The target was a DUF1659 domain-containing protein from Bacillaceae.

Target sequence: MNRESLINKNLIVAIEEGLDEKGKPIVKRYTYSNIKDDATPADLSLAANAIADLYNGLPYQFRTVNTNILV

Starting nanobody, numbered sequentially along the chain: QVQLVESGGGLVQAGGSLRLSCAASGFTSSTRYMGWYRQAPGKEREFVAAISVIYGNTYYADSVKGRFTISRDNAKNTVYLQMNSLKPEDTAVYYCAVIGLDYSTPDGLYYYWGQGTQVTVSS

Predicted complex (target, then binder):
């Protein structure tokens, strides 16, 4: 039987921290590894927003990166 | 719909001052900055200054730091550019900009532009 099994989940919190001298965004990305398999999108959004509130900037983007093994 | 009206341009002697104004309407929740760009004949449009609409932080091109000051009247959605110690190389059309986030673009930004106001600095 062929199926996909999640083996790793990373949460990436991208924070926009202003503009450089050419007017381009300065974006810093913070990666949180080993996220629980059963973390819901709602849980991830709540955590990402809480993390973003710790920085002098505005949320730019939140994403997850999931790695699966074919079994 | 974002709409922008610039004013305050004109002719001034080197060393002089001008104050540009930009009245804006139609901001969205994705709006992050208001600012000024400029374009001299035969050159690309370049960044001058911006102000964060949420935190009020200011950002400047290196060529204008210490001479230009951006400010905002939140009650009127108006941004100002005070230009002091003007030089002939500051001669350009100055464009007001509203800058928002747009994740679908390569740089993650989307711009709304005004019509532009001419600034001419004579020596």
């Amino acid at each position: 039987m062929n199926r996909e099994s999640l083996i790793n989940k990373n949460l990436i919190v991208a924070i926009e921290e202003g503009l450089d001298e050419k007017g381009k965004p300065i974006v810093k990305r913070y990666t949180y590894s080993n996220i629980k398999d059963d973390a819901t999108p709602a849980d991830l959004s709540l955590a990402a927003n809480a993390i973003a509130d710790l920085y002098n900037g505005l949320p730019y983007q939140f994403r997850t990166v999931n790695t699966n093994i074919l079994v | 719909q974002v709409q922008l009206v610039e004013s305050g341009g004109g002719l001034v002697q080197a060393g002089g001052s001008l104050r540009l104004s930009c009245a804006a309407s139609g901001f969205t929740s994705s709006t992050r900055y208001m600012g000024w760009y400029r374009q001299a004949p035969g050159k690309e449009r370049e960044f001058v200054a911006a102000i964060s609409v949420i935190y009020g932080n200011t950002y400047y091109a290196d060529s204008v730091k210490g001479r230009f000051t951006i400010s905002r009247d939140n009650a009127k959605n108006t941004v100002y550019l005070q230009m002091n110690s003007l030089k002939p190389e500051d001669t350009a059309v100055y464009y007001c900009a509203v800058i928002g986030l747009d994740y679908s673009t390569p740089d993650g930004l989307y711009y709304y532009w005004g019509q532009g106001t001419q600034v001419t600095v004579s020596s």

All structures and binding outcomes below were predicted by a model rather than measured.

## Mutant 1

Adding the replacements Tyr59 to Ile and Asp107 to Ile to the binder was predicted to make binding weaker. Tyr59, in CDR2, had rested against target Gly18 and Leu19, while Asp107, in CDR3, had formed a salt bridge with target Lys24 and a backbone hydrogen bond to target Tyr60. Isoleucine cannot pair with lysine's charge, which may have mattered, but the mutant could not be placed reliably on the target. The starting design remained the baseline.

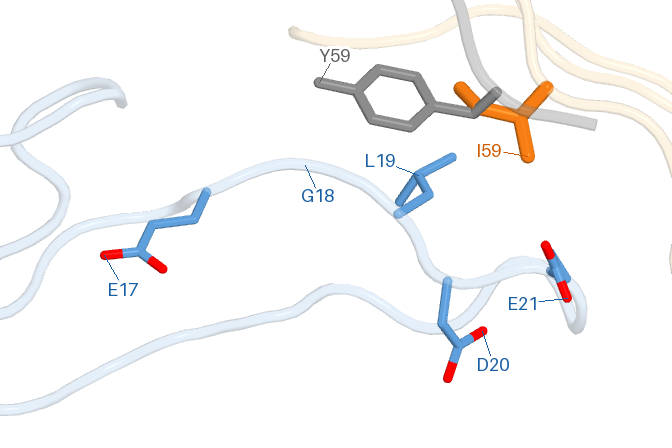
Binder Tyr59 to Ile, with the old side chain gray, the new one orange and target Glu17 through Glu21 blue. Dashes in these pictures mark polar contacts in a single prediction; only those that persist from model to model count as bonds in the text.

## Mutant 2

Arg32 to Leu, Tyr59 to Asn and Leu101 to Asp: a far worse predicted binder than the baseline. Arg32, in CDR1, had paired with target Glu16, lain against target Leu58 and hydrogen-bonded to the backbone of target Pro59. A leucine side chain can make neither polar contact, and Asp101 put a charge where a hydrophobic CDR3 residue had met target Tyr60. No dependable pose emerged, and the three effects could not be separated.

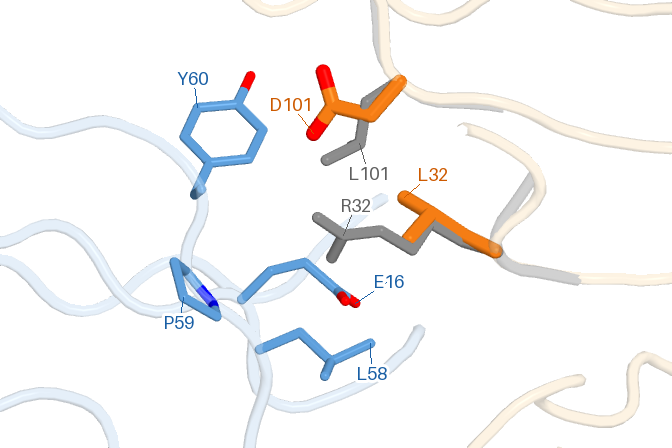
Binder Arg32 to Leu and Leu101 to Asp, laid onto the baseline pose near target Glu16, Leu58, Pro59 and Tyr60.

## Mutant 3

For Tyr33 to Arg and Leu109 to Asp, the model expected binding to hold. In CDR1, Tyr33 had hydrogen-bonded to target Glu16 and touched target Leu19; arginine formed a salt bridge with that glutamate and met target Leu58. In CDR3, position 109 traded nonpolar contact with target Pro25 for a hydrogen bond to target Gln61. The binder sat in a different pose, where the new polar contacts perhaps offset the losses. Neither replacement was kept.

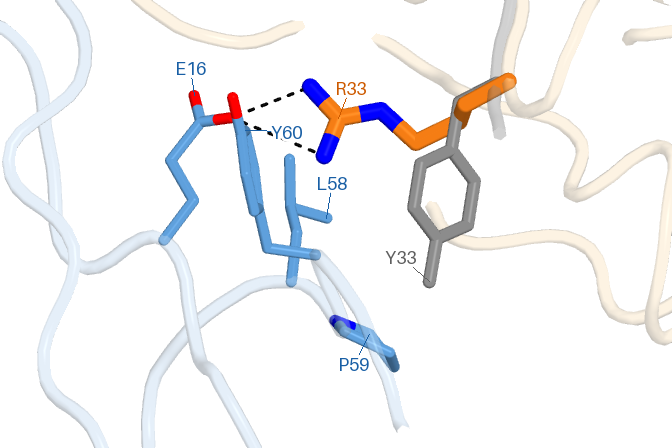
Binder Tyr33 to Arg near target Glu16, Leu58, Pro59 and Tyr60, with the old binder laid onto the new pose.

## Mutant 4

Per the model, binding after Leu101 to Ile and Tyr103 to Leu moved neither up nor down from the baseline. The pose shifted, and Ile101 reached target Glu16, Pro25 and Val27 as well as Tyr60. Nearby in CDR3, Leu103 stayed against target Tyr60 and Gln61 but lacked tyrosine's hydrogen bond to the Tyr60 backbone. Binder Arg32 also let go of target Leu58 and Pro59, so gains and losses seemed to cancel. The baseline stood.

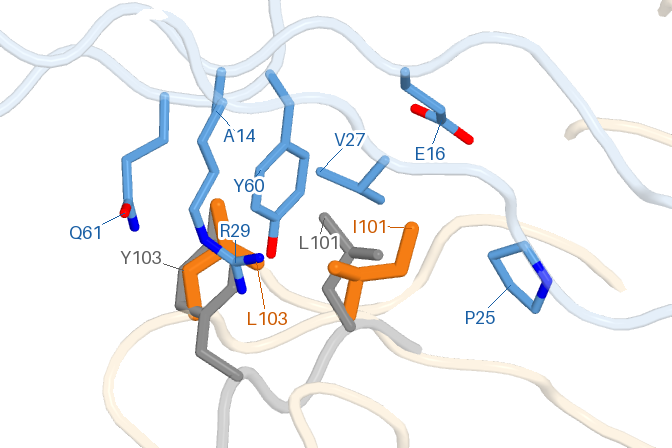
Binder Leu101 to Ile and Tyr103 to Leu near target Glu16, Pro25, Val27, Tyr60 and Gln61, shown in the new pose.

## Mutant 5

This mutant carried Tyr55 to Phe, Tyr59 to Ala and Tyr103 to Ser. Predicted verdict: an equivalent binder. In CDR2, Phe55 preserved the contact with target Leu58, and Ala59 still touched target Leu19, though not Gly18. Ser103 made no lasting contact, and binder Arg32 lost its salt bridge and hydrogen bond. The contacts did not explain why these losses cost so little. The mutant was set aside.

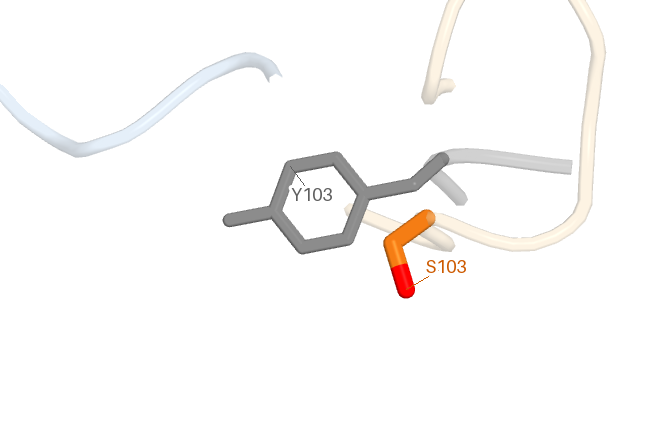
Binder Tyr103 to Ser in the new pose, with no target residue close enough to draw.

## Mutant 6

For this binder, Tyr55 to Leu with Tyr59 to Glu was computed to be binding-neutral. Leu55 took over the contact with target Leu58, and Glu59 lay against target Leu19 and Asp20 instead of Gly18 and Leu19. Neither CDR2 position appeared to require an aromatic ring. The baseline was unchanged.

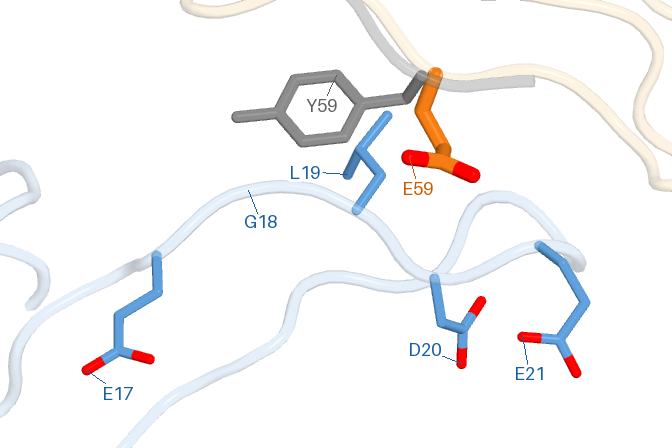
Binder Tyr59 to Glu beside target Glu17 through Glu21.

## Mutant 7

Introducing Arg32 to Leu, Gly108 to Ser and Tyr111 to Gly was expected to make binding weaker than the baseline's. In CDR3, Gly108 had only grazed target Tyr60, and Tyr111 target Gly23. The loss of arginine's charge beside target Glu16 was therefore a plausible cause, although the pose was too uncertain to inspect and the other replacements could have contributed.

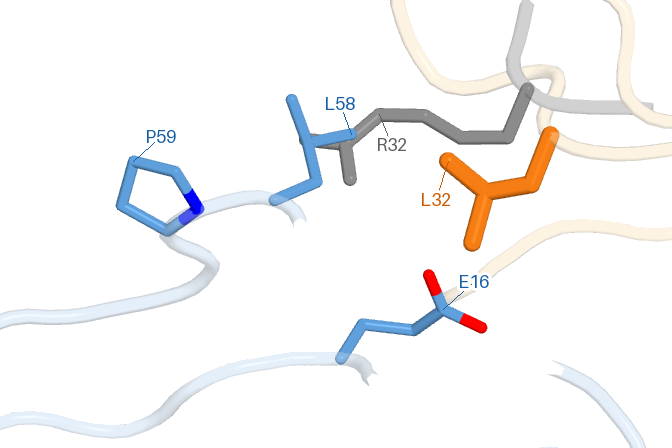
Binder Arg32 to Leu near target Glu16, Leu58 and Pro59.

## Mutant 8

Tyr103 to Arg and Gly108 to Val: no real change in predicted binding. Arg103 exchanged tyrosine's contacts for a backbone hydrogen bond to target Gln61, and Val108 found no consistent partner. Binder Pro106 met target Tyr60 and binder Asp107 paired with target Arg29, possibly compensating for contacts lost at target Leu58 and Pro59. Nothing was carried forward.

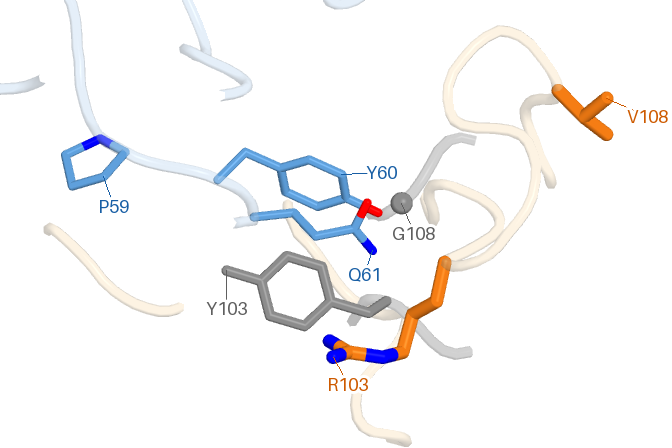
Binder Tyr103 to Arg and Gly108 to Val near target Pro59, Tyr60 and Gln61.

## Mutant 9

For Arg32 to Lys, Tyr33 to Gln and Tyr103 to Asp, the model expected binding to fall far below the baseline. Lysine kept the charge but not arginine's branched hydrogen-bonding group, and glutamine removed the ring that had covered target Glu16 and Leu19. Since position 103 had tolerated varied side chains, suspicion fell on the CDR1 pair, but there was no trustworthy pose and the aspartate could not be excluded.

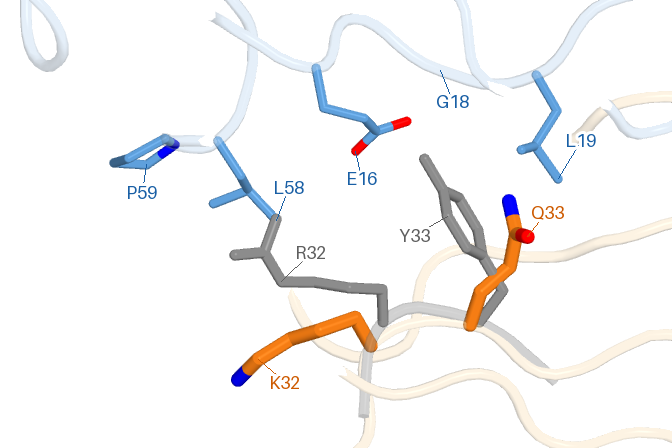
Binder Arg32 to Lys and Tyr33 to Gln, laid onto the baseline pose near target Glu16, Gly18, Leu19, Leu58 and Pro59.

## Mutant 10

Per the model, binding after Leu101 to Ile and Tyr103 to Pro moved upward from the baseline. Ile101 stayed against target Tyr60, while Pro103 gave up tyrosine's contacts and made a backbone hydrogen bond to target Gln61. Mutant 4 differed only in having leucine at 103, so proline made the difference in this pairing, perhaps by stiffening CDR3 alongside the target strand. Whether isoleucine was also needed remained unknown. Both replacements entered the baseline.

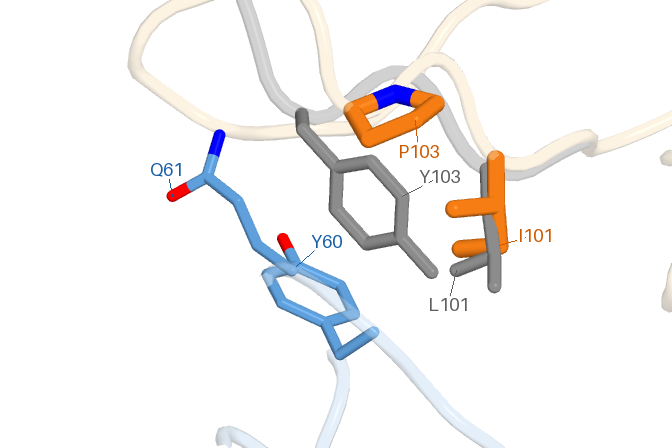
Binder Leu101 to Ile and Tyr103 to Pro near target Tyr60 and Gln61, shown in the new pose.

## Mutant 11

This mutant carried Leu109 to Phe alone. Predicted verdict: an improved binder. Leucine had touched only target Pro25, whereas phenylalanine reached target Glu16, Pro25, Val27 and Tyr60. The broad ring probably covered this largely nonpolar patch more fully. Binder Tyr33 and framework Tyr37 also gained hydrogen bonds to the target backbone at Gly18 and Gly23, respectively, suggesting a closer overall fit. Phe109 joined the baseline.

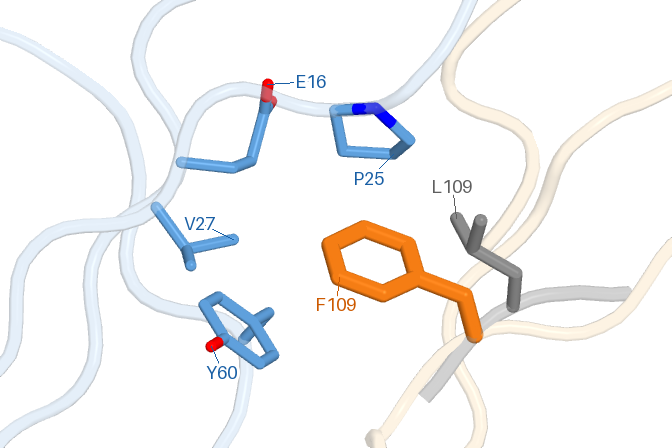
Binder Leu109 to Phe among target Glu16, Pro25, Val27 and Tyr60.

## Mutant 12

For this binder, Ile99 to Asn with Tyr111 to Ile was predicted to hinder binding severely. These CDR3 residues had only brushed the target, Ile99 at Leu19 and Gly23, and Tyr111 at Gly23 and Pro25. Their replacements made no stable contact, and hydrogen bonds from binder Tyr33, Tyr37 and Pro103 disappeared. One or both original side chains may have supported the loop's shape. The mutant was dropped.

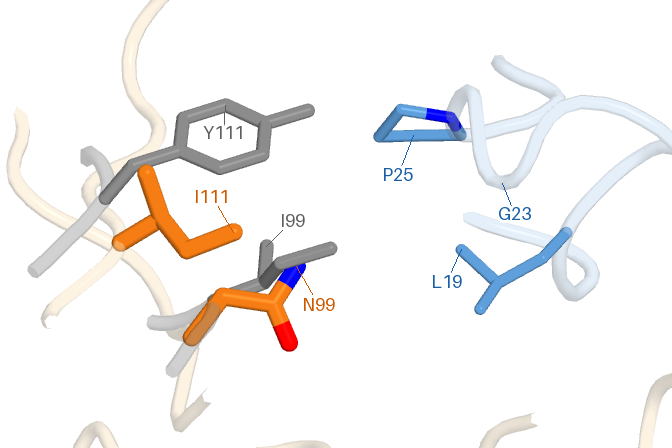
Binder Ile99 to Asn and Tyr111 to Ile near target Leu19, Gly23 and Pro25.

## Mutant 13

Adding Tyr55 to Arg to the baseline was expected to make binding no different. Arginine's long side chain maintained contact with target Leu58 and added a hydrogen bond to the backbone of target Gly57. Other contacts were reshuffled, including loss of the bond between binder Pro103 and target Gln61, apparently leaving no net gain. The baseline kept its tyrosine.

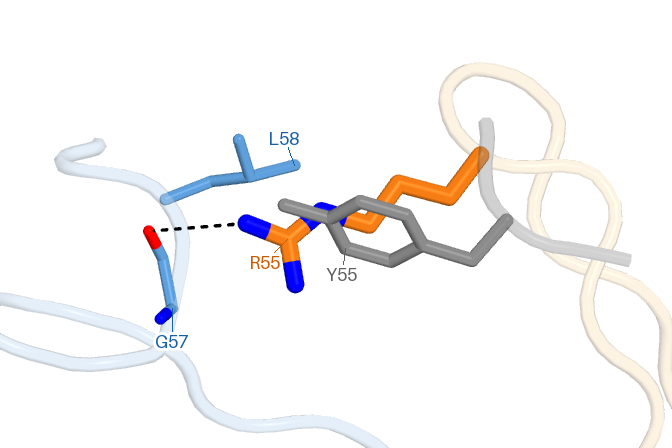
Binder Tyr55 to Arg beside target Gly57 and Leu58.

## Mutant 14

Phe109 to Glu: a worse binder than the baseline, as modelled. Glutamate still touched target Pro25 but no longer reached Glu16, Val27 or Tyr60. A carboxylate was probably ill suited to a nonpolar patch bordered by an acidic residue. Binder Ile99 and Ile101 picked up contacts there, but both Arg32 and Tyr33 of the binder lost hydrogen bonds to the target backbone. Phenylalanine was retained.

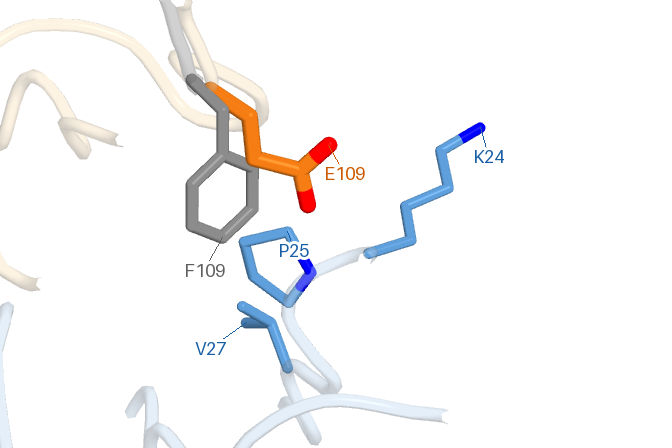
Binder Phe109 to Glu near target Lys24, Pro25 and Val27, shown in the new pose.

## Mutant 15

For Tyr55 to Arg, Thr105 to Leu and Pro106 to Asp, the model expected binding to rise. In CDR3, Leu105 preserved threonine's backbone hydrogen bond to target Gln61, and Asp106 preserved proline's to target Arg63 while adding a salt bridge with that arginine. Arg55, neutral on its own, now only skimmed target Gly57 and Leu58. The new charge pair was a plausible source of the gain, though no mutant isolated it. All three replacements entered the baseline.

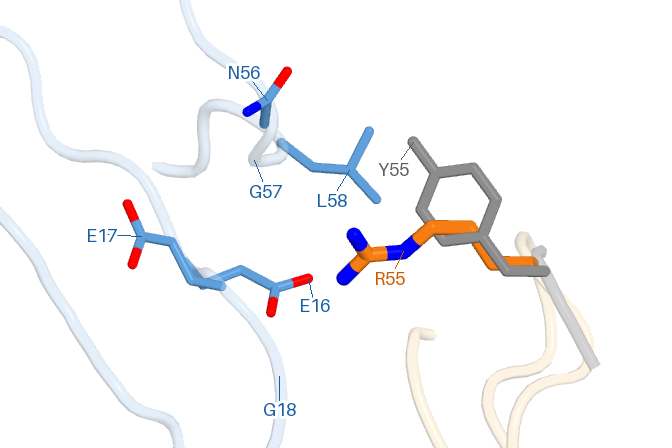
Binder Tyr55 to Arg near target Glu16 through Gly18 and Asn56 through Leu58.

## Mutant 16

Per the model, binding after Phe109 to Gly moved sharply downward from the baseline. Without a side chain, position 109 lost its hold on target Glu16, Pro25, Val27 and Tyr60, and binder Asp106 lost its backbone hydrogen bond to target Arg63. Binder Ile99 and Ile101 again made contacts on the vacated patch but apparently could not stand in for the ring. The replacement was discarded.

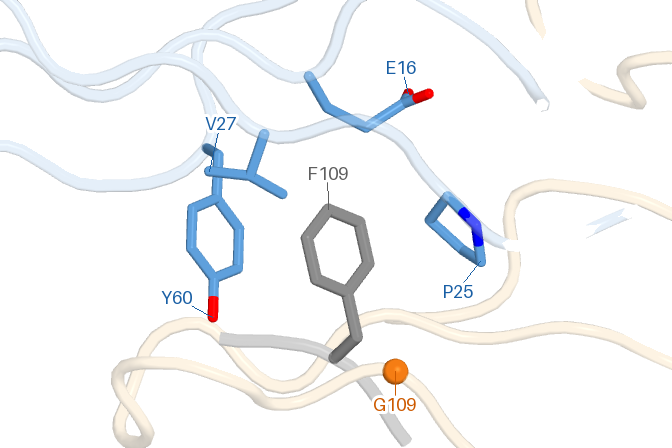
Binder Phe109 to Gly among target Glu16, Pro25, Val27 and Tyr60.

## Final design

Mutant 15 was the best overall, carrying Tyr55 to Arg, Leu101 to Ile, Tyr103 to Pro, Thr105 to Leu, Pro106 to Asp and Leu109 to Phe. It was predicted to bind far better than the start, with moderate confidence in the interface.

Final sequence: QVQLVESGGGLVQAGGSLRLSCAASGFTSSTRYMGWYRQAPGKEREFVAAISVIRGNTYYADSVKGRFTISRDNAKNTVYLQMNSLKPEDTAVYYCAVIGIDPSLDDGFYYYWGQGTQVTVSS

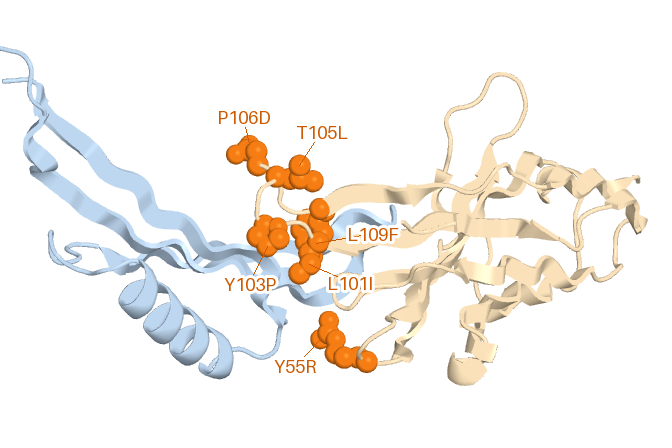
The final complex, with the target pale blue, the binder pale orange and side chains that differ from the start as orange spheres.

## What the target wanted

The predictions most clearly favored a large aromatic side chain at binder position 109, covering target Glu16, Pro25, Val27 and Tyr60. They also favored a CDR3 whose backbone bonded to target Gln61 and Arg63, with hydrophobic Ile101, rigid Pro103 and acidic Asp106 facing the target arginine. In CDR1, basic Arg32 and aromatic Tyr33 together engaged target Glu16. Binder positions 55 and 59 accepted varied chemistry.

The predictions argued against glutamate or glycine at binder position 109, and against replacing Arg32, since every mutant that did so fared worse, although each carried other replacements. They also favored preserving the binder's hydrophobic Ile99 and aromatic Tyr111, whose joint replacement was costly despite their light contact with the target.